Designing an antibody Fv against nascent polypeptide-associated complex protein from Sulfolobaceae

This site poses a mixed chemical problem: a short helix carries leucines and methionine beside a charged glutamate, while nearby strands and loops mingle hydrophobic and polar side chains. A binder has to cover the greasy parts without leaving buried polar groups unpartnered. Every structure and binding outcome here is a computer prediction, not a measurement.

Target sequence: MKPKPSQFKNLERMLGLKTEQLDAVKVTIELKDKILIIENPTVIKMIAQGQEIYSVIGEAKEAQKEEPKVEIKDEDVKFVMEQTGKGEQEVKEALQKANGDIAKAILLLTGQET

Starting Fv: VH: QVKLVQSGAEVKKPGASVKVSCKASGYISPRLVIAWVRQAPGQGLEWIGEILPSKGLTNYAQKFQGRATMTADTSTSTVYMELSSLRSEDTAVYYCARVEVLSQGMDVWGQGTTVTVSS VL: DIQMTQSPSSLSASVGDRVTITCQASQDIYYKLNWYQQKPGKAPKLLIYYAKALESGVPSRFSGSGSGTDYTFTISSLQPEDIATYYCQQAYGDESTFGGGTKVEIK

This is the structural model for those sequences.
Amino acid sequence: MKPKPSQFKNLERMLGLKTEQLDAVKVTIELKDKILIIENPTVIKMIAQGQEIYSVIGEAKEAQKEEPKVEIKDEDVKFVMEQTGKGEQEVKEALQKANGDIAKAILLLTGQET
Amino acid sequence: QVKLVQSGAEVKKPGASVKVSCKASGYISPRLVIAWVRQAPGQGLEWIGEILPSKGLTNYAQKFQGRATMTADTSTSTVYMELSSLRSEDTAVYYCARVEVLSQGMDVWGQGTTVTVSS
Amino acid sequence: DIQMTQSPSSLSASVGDRVTITCQASQDIYYKLNWYQQKPGKAPKLLIYYAKALESGVPSRFSGSGSGTDYTFTISSLQPEDIATYYCQQAYGDESTFGGGTKVEIK
Repeated sequence: MKPKPSQFKNLERMLGLKTEQLDAVKVTIELKDKILIIENPTVIKMIAQGQEIYSVIGEAKEAQKEEPKVEIKDEDVKFVMEQTGKGEQEVKEALQKANGDIAKAILLLTGQET
Repeated sequence: QVKLVQSGAEVKKPGASVKVSCKASGYISPRLVIAWVRQAPGQGLEWIGEILPSKGLTNYAQKFQGRATMTADTSTSTVYMELSSLRSEDTAVYYCARVEVLSQGMDVWGQGTTVTVSS
Repeated sequence: DIQMTQSPSSLSASVGDRVTITCQASQDIYYKLNWYQQKPGKAPKLLIYYAKALESGVPSRFSGSGSGTDYTFTISSLQPEDIATYYCQQAYGDESTFGGGTKVEIK
């Protein structure tokens, strides 16, 4: 029996597989410490027995993760300024480095080790 | 690694049949698919069909439907292609090849079997 | 079935030349196109699958491109060992079909 032509050819039916090319412009793989970027990849989605497998073909390039920006509250800035005697800009920078942790920011501003 | 070894050369008269064997050795996946491709002297490649031995499923090119028969003996890891009602234009080298699932390309080939049909 | 028109049927080029071979399918084959190299008396060897992906161990001077019905195989710098006949193969239809082949020679 010969099925009609489609994205799923007869070999795929014989093997119980479904394949589909995804028209991707970029694949990004976020690792714990870095990002891999594959530009203009060939991406093939395969469905086998209810499981999805994505095959990505292309040259990967490493990139560094961007640091998330933490919202710094004005009351926290004022509190740290009061506790340390430091200026507003210096306190804001310390709070950003401490990821919003007031105790850590105070330690950074008083010369304590990180 | 998979290796494909085919049976030896055959000389046949018009109207006869030929049965070519293809034995797979090495690790044999239950998803093994074997395609058959022929090449007449000085000519290009012609796809005949394919077989999935684990399920006994076959797919033949329309040109060969009714003349080609593919079978498998899983106990010996051997696939067979039989071509009936031979004619002089069936003179060719017959190849078996493994079809790789992701690429759907033939990545391992047998050495070829020469079949000569002459009166 | 899907017809594959491969051109040219033969070509002659110098070592170091860029060589281009084309295949045109009678309908869209959705990148399911493979390229093979065959040397005289030998079985074909898969070089490129899914239009542009190199098979393991294939030198980087070989490349593939294209989409839809139009596909291209390129040897960026022809080497003496590249003398062979090259075939495209569509793997999309109910039946697979090959192009007519391109014989590559050194002049």

H: and L: mark the binder's heavy and light chains, and unprefixed residues belong to the target. Numbering is sequential along each chain. The baseline is the best design so far.

At the start, H:Val33, H:Glu50, H:Leu52 and H:Leu57 together cover helix residues Leu11, Met14 and Leu15. L:Lys32 forms a salt bridge with Glu12, while L:Tyr49 and L:Tyr50 meet strand residues Ile57 and Ile44.

Round 1. H:N59T, L:Y49K and L:Y50W come out behind in the prediction. The original residues supply a hydrogen bond to Asn10 and aromatic cover for Ile57 and Ile44. The variant cannot be placed reliably, so its contacts cannot show which replacement is responsible.

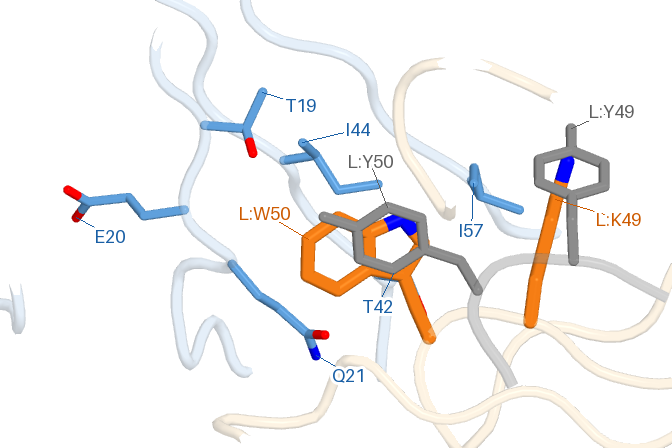
L:Y50W and L:Y49K near Thr19, Ile44 and Ile57, with old side chains gray, new ones orange and target residues blue. Here and below, any dashes link polar atoms that lie close in one sampled model; only those that persist from model to model count as bonds in the text.

Round 2. H:Q104M and L:A91W are predicted to stabilize the complex and enter the baseline. In CDR-H3, H:Met104 gives up glutamine's hydrogen bond to Glu12 but reaches Leu15 as well as Leu11. In CDR-L3, L:Trp91 lies against Glu12, where alanine had no consistent contact. The pose shifts, and fuller coverage of the helix plausibly explains the gain.

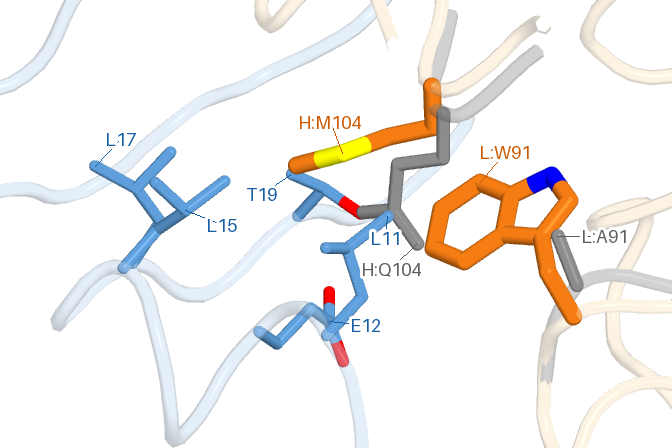
H:Q104M and L:A91W near Leu11, Glu12 and Leu15, with the old binder overlaid on the new pose.

Round 3. L:Y31F, L:K52M and L:A53G are computed to be unfavorable. L:Phe31 still meets Gln21 and L:Met52 still meets Thr42, but L:Gly53 loses alanine's Thr42 contact and only grazes Ile57. Less packing and a looser CDR-L2 may outweigh contacts gained elsewhere.

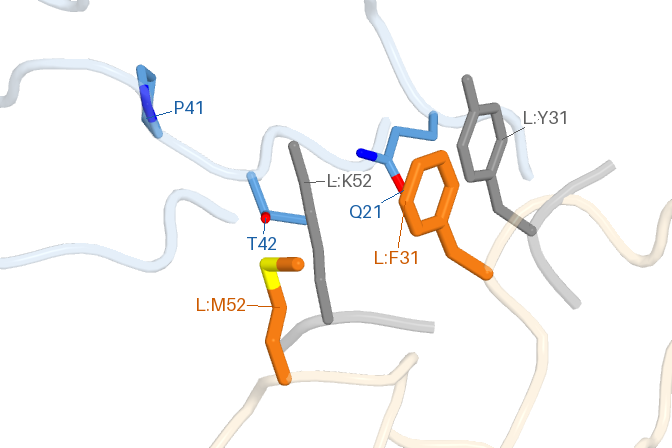
L:K52M and L:Y31F with Gln21, Pro41 and Thr42.

Round 4. H:L57I, H:M104L and L:Y31K leave the prediction essentially unchanged, so the baseline stands. L:Lys31, in CDR-L1, keeps the Gln21 contact and adds a salt bridge to Asp23. However, H:Ile57 retains Met14 while losing Phe8, and branched H:Leu104 only brushes the leucines that methionine covered. Gains and losses may cancel.

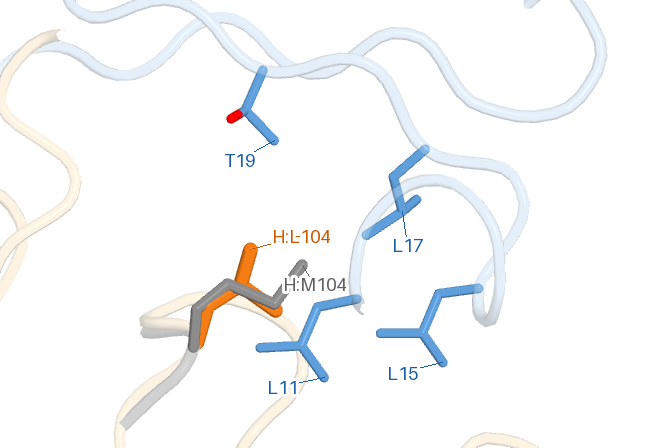
H:M104L among Leu11, Leu15, Leu17 and Thr19.

Round 5. With L:Y49E and L:D94S, the design falls behind in the prediction. Framework residue L:Tyr49 is by now marginal to Ile44 and Ile57, and glutamate merely skims Ile57. L:Ser94 trades aspartate's Lys9 contact for a backbone hydrogen bond to Asn10, while L:Tyr50 loses its bond to Thr19. Placing a charge near isoleucine may add to the cost.

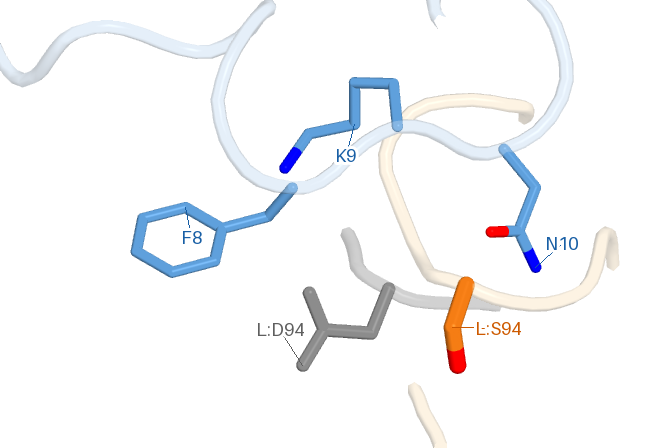
L:D94S beside Phe8, Lys9 and Asn10.

Round 6. H:V33F, H:E50W and L:G93H are predicted to destabilize the complex severely. H:Val33 and H:Glu50 sit directly against the helix, and L:Gly93 lies at the fringe of Lys9 and Asn10. No dependable pose emerges for the variant, and crowding by the larger rings is a plausible cause.

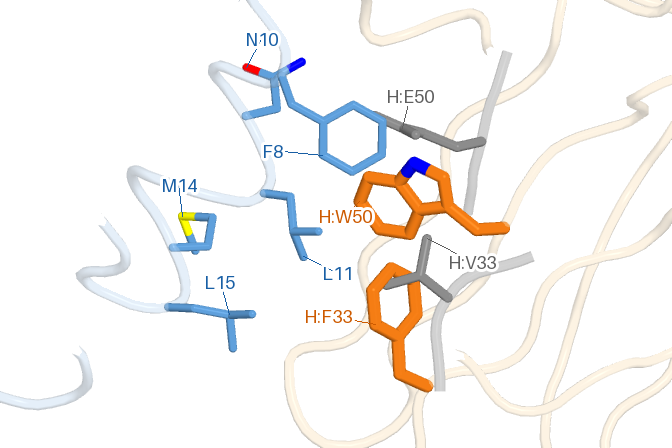
H:E50W and H:V33F near Leu11, Met14 and Leu15.

Round 7. L:K32N, L:Y50F and L:D94E prove unfavorable in the computation. Short, neutral L:Asn32 loses lysine's Glu12 salt bridge and its bond to the Thr19 backbone. L:Phe50 still covers Thr19 and Ile44 but has no hydroxyl for hydrogen bonding, and L:Glu94 exchanges Lys9 for a backbone bond to Asn10. The lost polar anchoring probably matters.

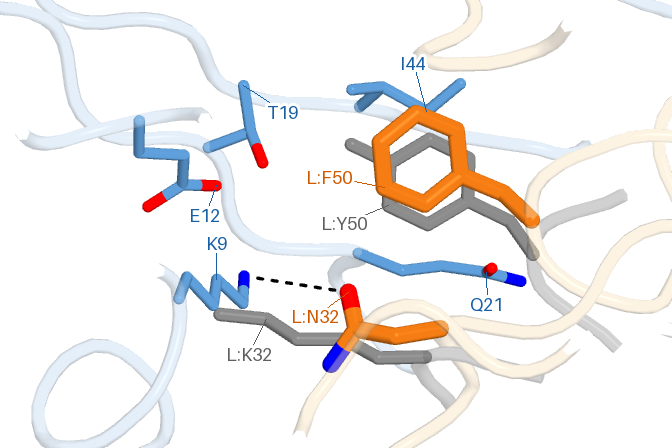
L:Y50F and L:K32N with Glu12, Thr19 and Ile44.

Round 8. L:Y50N and L:D94S also trail the baseline in the prediction. L:Asn50 retains Ile44 but loses tyrosine's packing and hydrogen bond at Thr19, while L:Ser94 keeps the Lys9 contact. Asparagine may be too small to span these strands, though the removed negative charge near Lys9 could contribute.

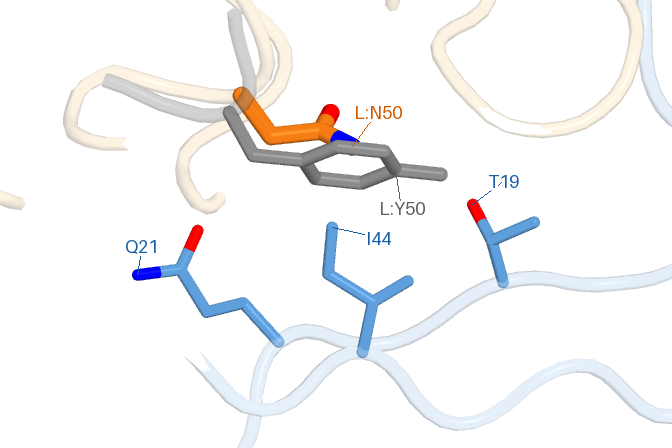
L:Y50N facing Thr19, Gln21 and Ile44.

Round 9. H:E50D and L:A53L are predicted to destabilize the complex. The shorter H:Asp50 still touches Met14, and L:Leu53 meets Ile57 in place of alanine's Thr42. New contacts appear at Lys9 and Asn10, so the interface offers no clear explanation.

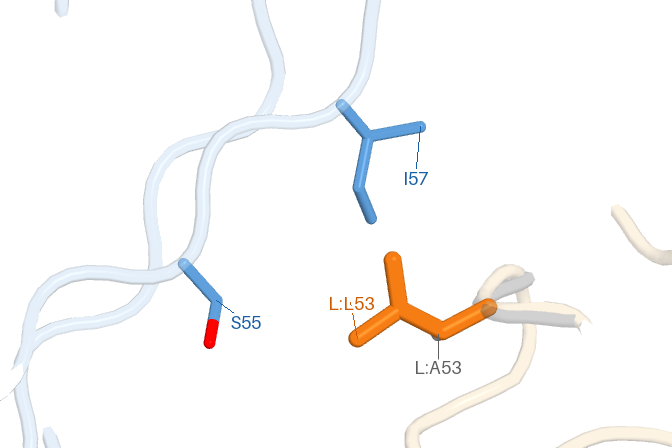
L:A53L near Ser55 and Ile57, with the old binder overlaid on the new pose.

Round 10. H:E50Y and H:L57F, both in CDR-H2, come out behind in the prediction. H:Tyr50 leaves Met14 for Leu11 and a bond to the Gln7 backbone, while H:Phe57 keeps Met14 but swaps Phe8 for Asn10. The pose shifts, breaking the Glu12 salt bridge, H:Met104's Leu15 contact and L:Tyr50's Thr19 bond. The added bulk seems to buy local contacts at the expense of others.

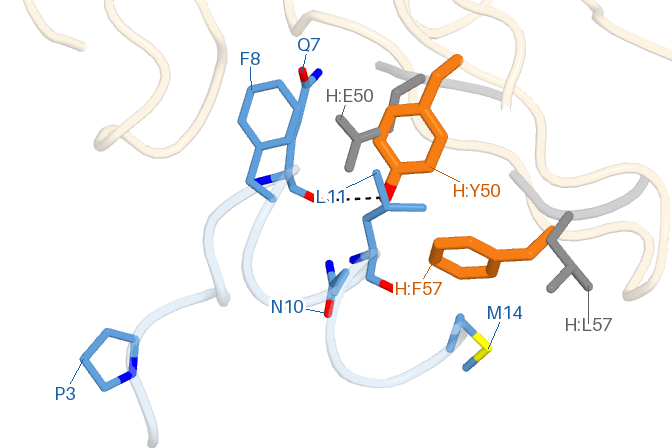
H:E50Y and H:L57F among Gln7, Phe8, Leu11 and Met14.

Round 11. H:L57Y and L:Y31K come out ahead in the prediction and are carried forward. H:Tyr57 keeps leucine's contacts with both Phe8 and Met14, now offering them an aromatic face. L:Lys31 again holds Gln21 and pairs with Asp23, and L:Tyr50 gains a backbone bond to Gln21. Compared with round 4, this suggests the lysine helps when heavy-chain packing is preserved, although tyrosine may contribute in its own right.

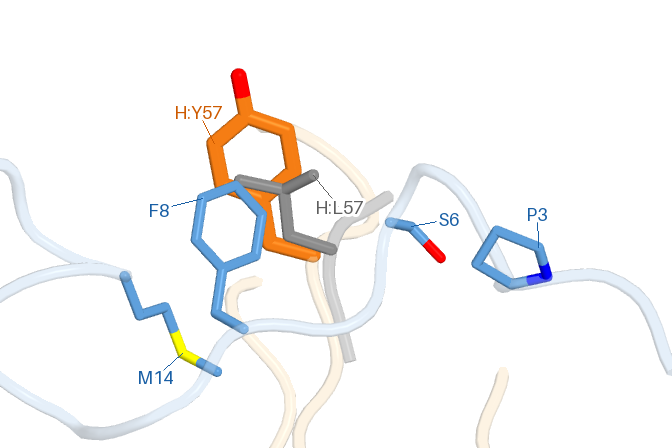
H:L57Y with Ser6, Phe8 and Met14.

Round 12. H:V33I, H:G56I and L:Y92N are computed to be strongly unfavorable. H:Ile33 retains only Leu11, whereas valine also reached Met14 and Leu15. H:Ile56 loses glycine's faint Ser6 contact, and L:Asn92 preserves the backbone bond to Asn10. In the shifted pose, H:Glu50 and H:Leu52 lose Met14. Extra bulk beside the helix, or strain where glycine was, may be responsible.

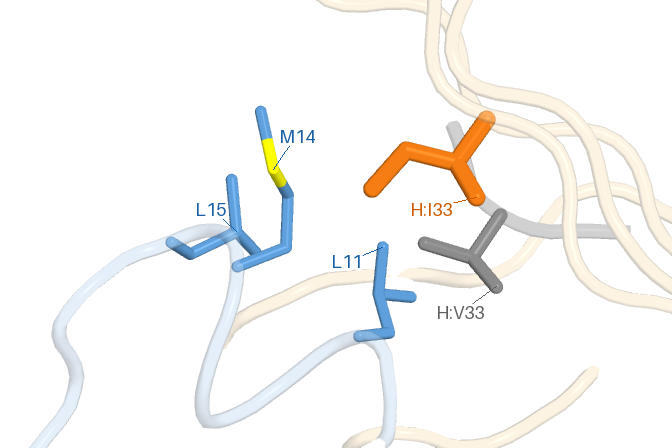
H:V33I against Leu11, Met14 and Leu15.

Round 13. H:T58F, H:V99I and L:A53P are computed to be favorable and join the baseline. H:Phe58 preserves the backbone-to-backbone bonds with Ser6 and Phe8 and adds packing against Ser6 and Gln7. H:Ile99 keeps valine's Leu11 contact, and L:Pro53 extends from Thr42 to Ile57. Broader coverage, perhaps with a stiffer CDR-L2, appears to outweigh L:Lys52's lost contacts with Pro41 and Thr42.

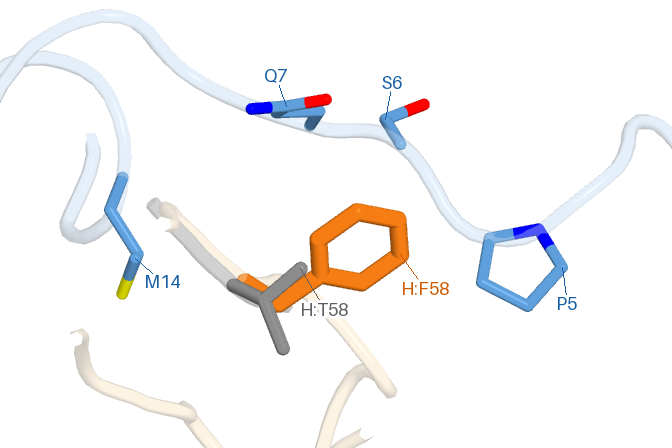
H:T58F alongside Pro5, Ser6 and Gln7.

Round 14. H:F58T, H:M104W and L:K32T put the design far behind in the prediction. H:Trp104 meets the same leucines as methionine, but L:Thr32 abandons Glu12 and H:Thr58 loses the Ser6–Phe8 stretch as the pose shifts. Threonine made those backbone bonds before round 13, so their loss probably reflects the combined changes.

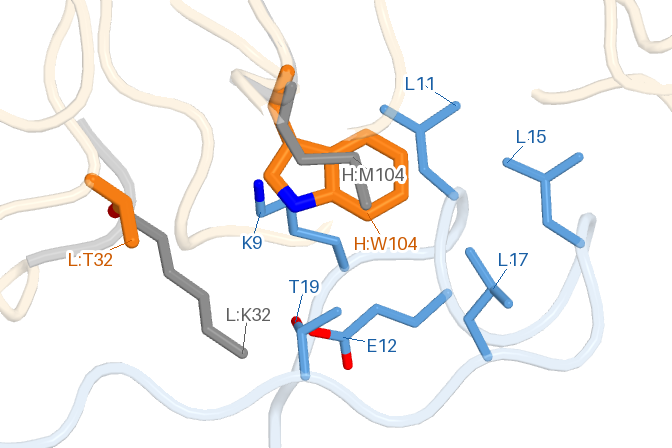
H:M104W and L:K32T near Leu11, Glu12, Leu15 and Leu17.

Round 15. H:P53A, H:E100D and L:Y50W are predicted to stabilize the complex and are kept. Neither heavy-chain position has a consistent target contact before or after. L:Trp50 spreads across Thr19, Glu20, Gln21 and Ile44, where tyrosine in this baseline meets only Ile44, and L:Lys32 regains bonding to Thr19. The broad indole is the likeliest contributor. Its showing in round 1 may reflect different companion replacements or the earlier background.

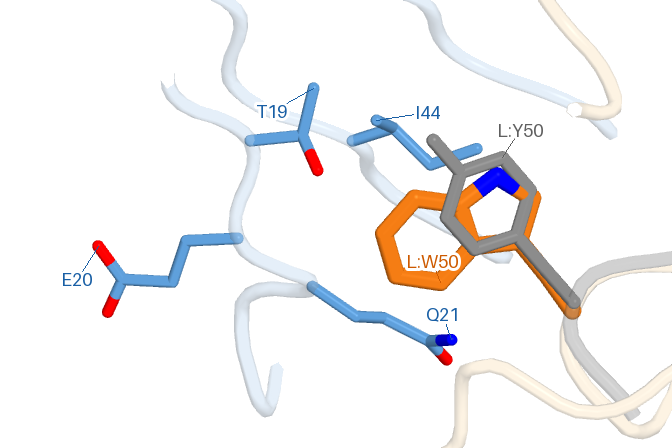
L:Y50W across Thr19, Glu20, Gln21 and Ile44.

Round 16. H:E50D, L:K32T and L:D94E are computed to be highly unfavorable. The binder adopts a different pose: H:Asp50 leaves Leu11 and Met14 for a salt bridge with Arg13, L:Thr32 exchanges Glu12 and Thr19 for Phe8, and L:Glu94 leaves Lys9 and scarcely reaches Asn10. The new ion pair apparently cannot make up for the lost anchors.

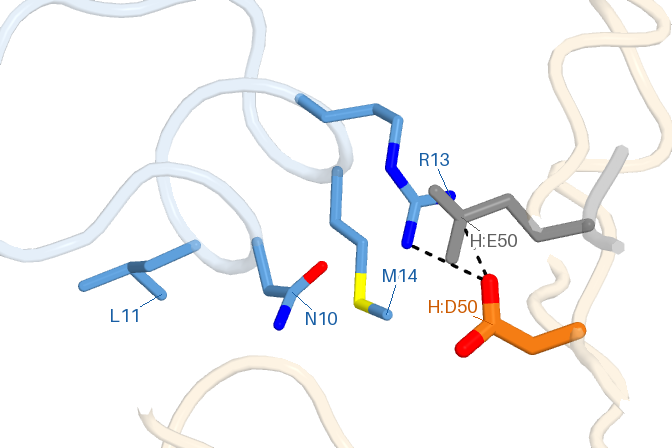
H:E50D with Leu11, Arg13 and Met14.

The best design overall comes from round 15. It combines the replacements of rounds 2, 11, 13 and 15 and comes out far ahead of the start in the prediction, with a confidently modelled interface.

Final Fv: VH: QVKLVQSGAEVKKPGASVKVSCKASGYISPRLVIAWVRQAPGQGLEWIGEILASKGYFNYAQKFQGRATMTADTSTSTVYMELSSLRSEDTAVYYCARIDVLSMGMDVWGQGTTVTVSS VL: DIQMTQSPSSLSASVGDRVTITCQASQDIYKKLNWYQQKPGKAPKLLIYWAKPLESGVPSRFSGSGSGTDYTFTISSLQPEDIATYYCQQWYGDESTFGGGTKVEIK

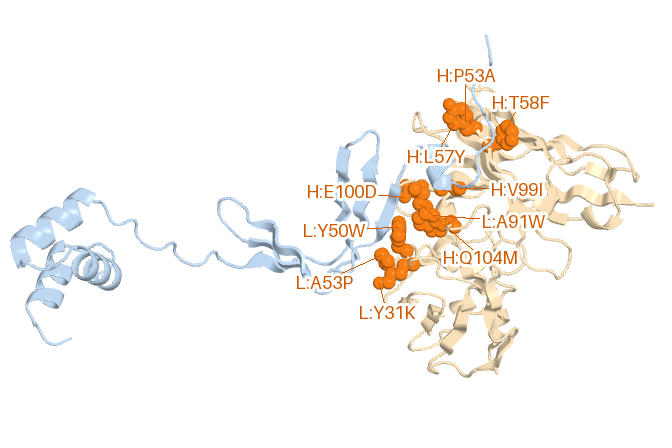
The final complex, with the target pale blue, the binder pale orange and side chains that differ from the start as orange spheres.

The predictions favor close hydrophobic cover of Leu11, Met14 and Leu15, supplied by flexible H:Met104 and aliphatic H:Leu52 and H:Ile99. On one side, aromatic H:Tyr57 and H:Phe58 cover the Ser6–Phe8 loop, with backbone hydrogen bonds at H:Phe58. On the other, broad L:Trp50 and compact L:Pro53 cover the strands at Thr19, Ile44 and Ile57. Glu12 is best served by long, positive L:Lys32, which also bonds to Thr19, with L:Trp91 alongside. L:Lys31 meets Gln21, though its Asp23 salt bridge is absent from the final model.

The predictions argue against enlarging H:Val33, resizing H:Glu50, shortening L:Lys32, shrinking the ring at L:50 to a small polar group, putting a charge at L:49 or replacing L:Asp94. Every round changes several residues, so these preferences are inferred from combinations.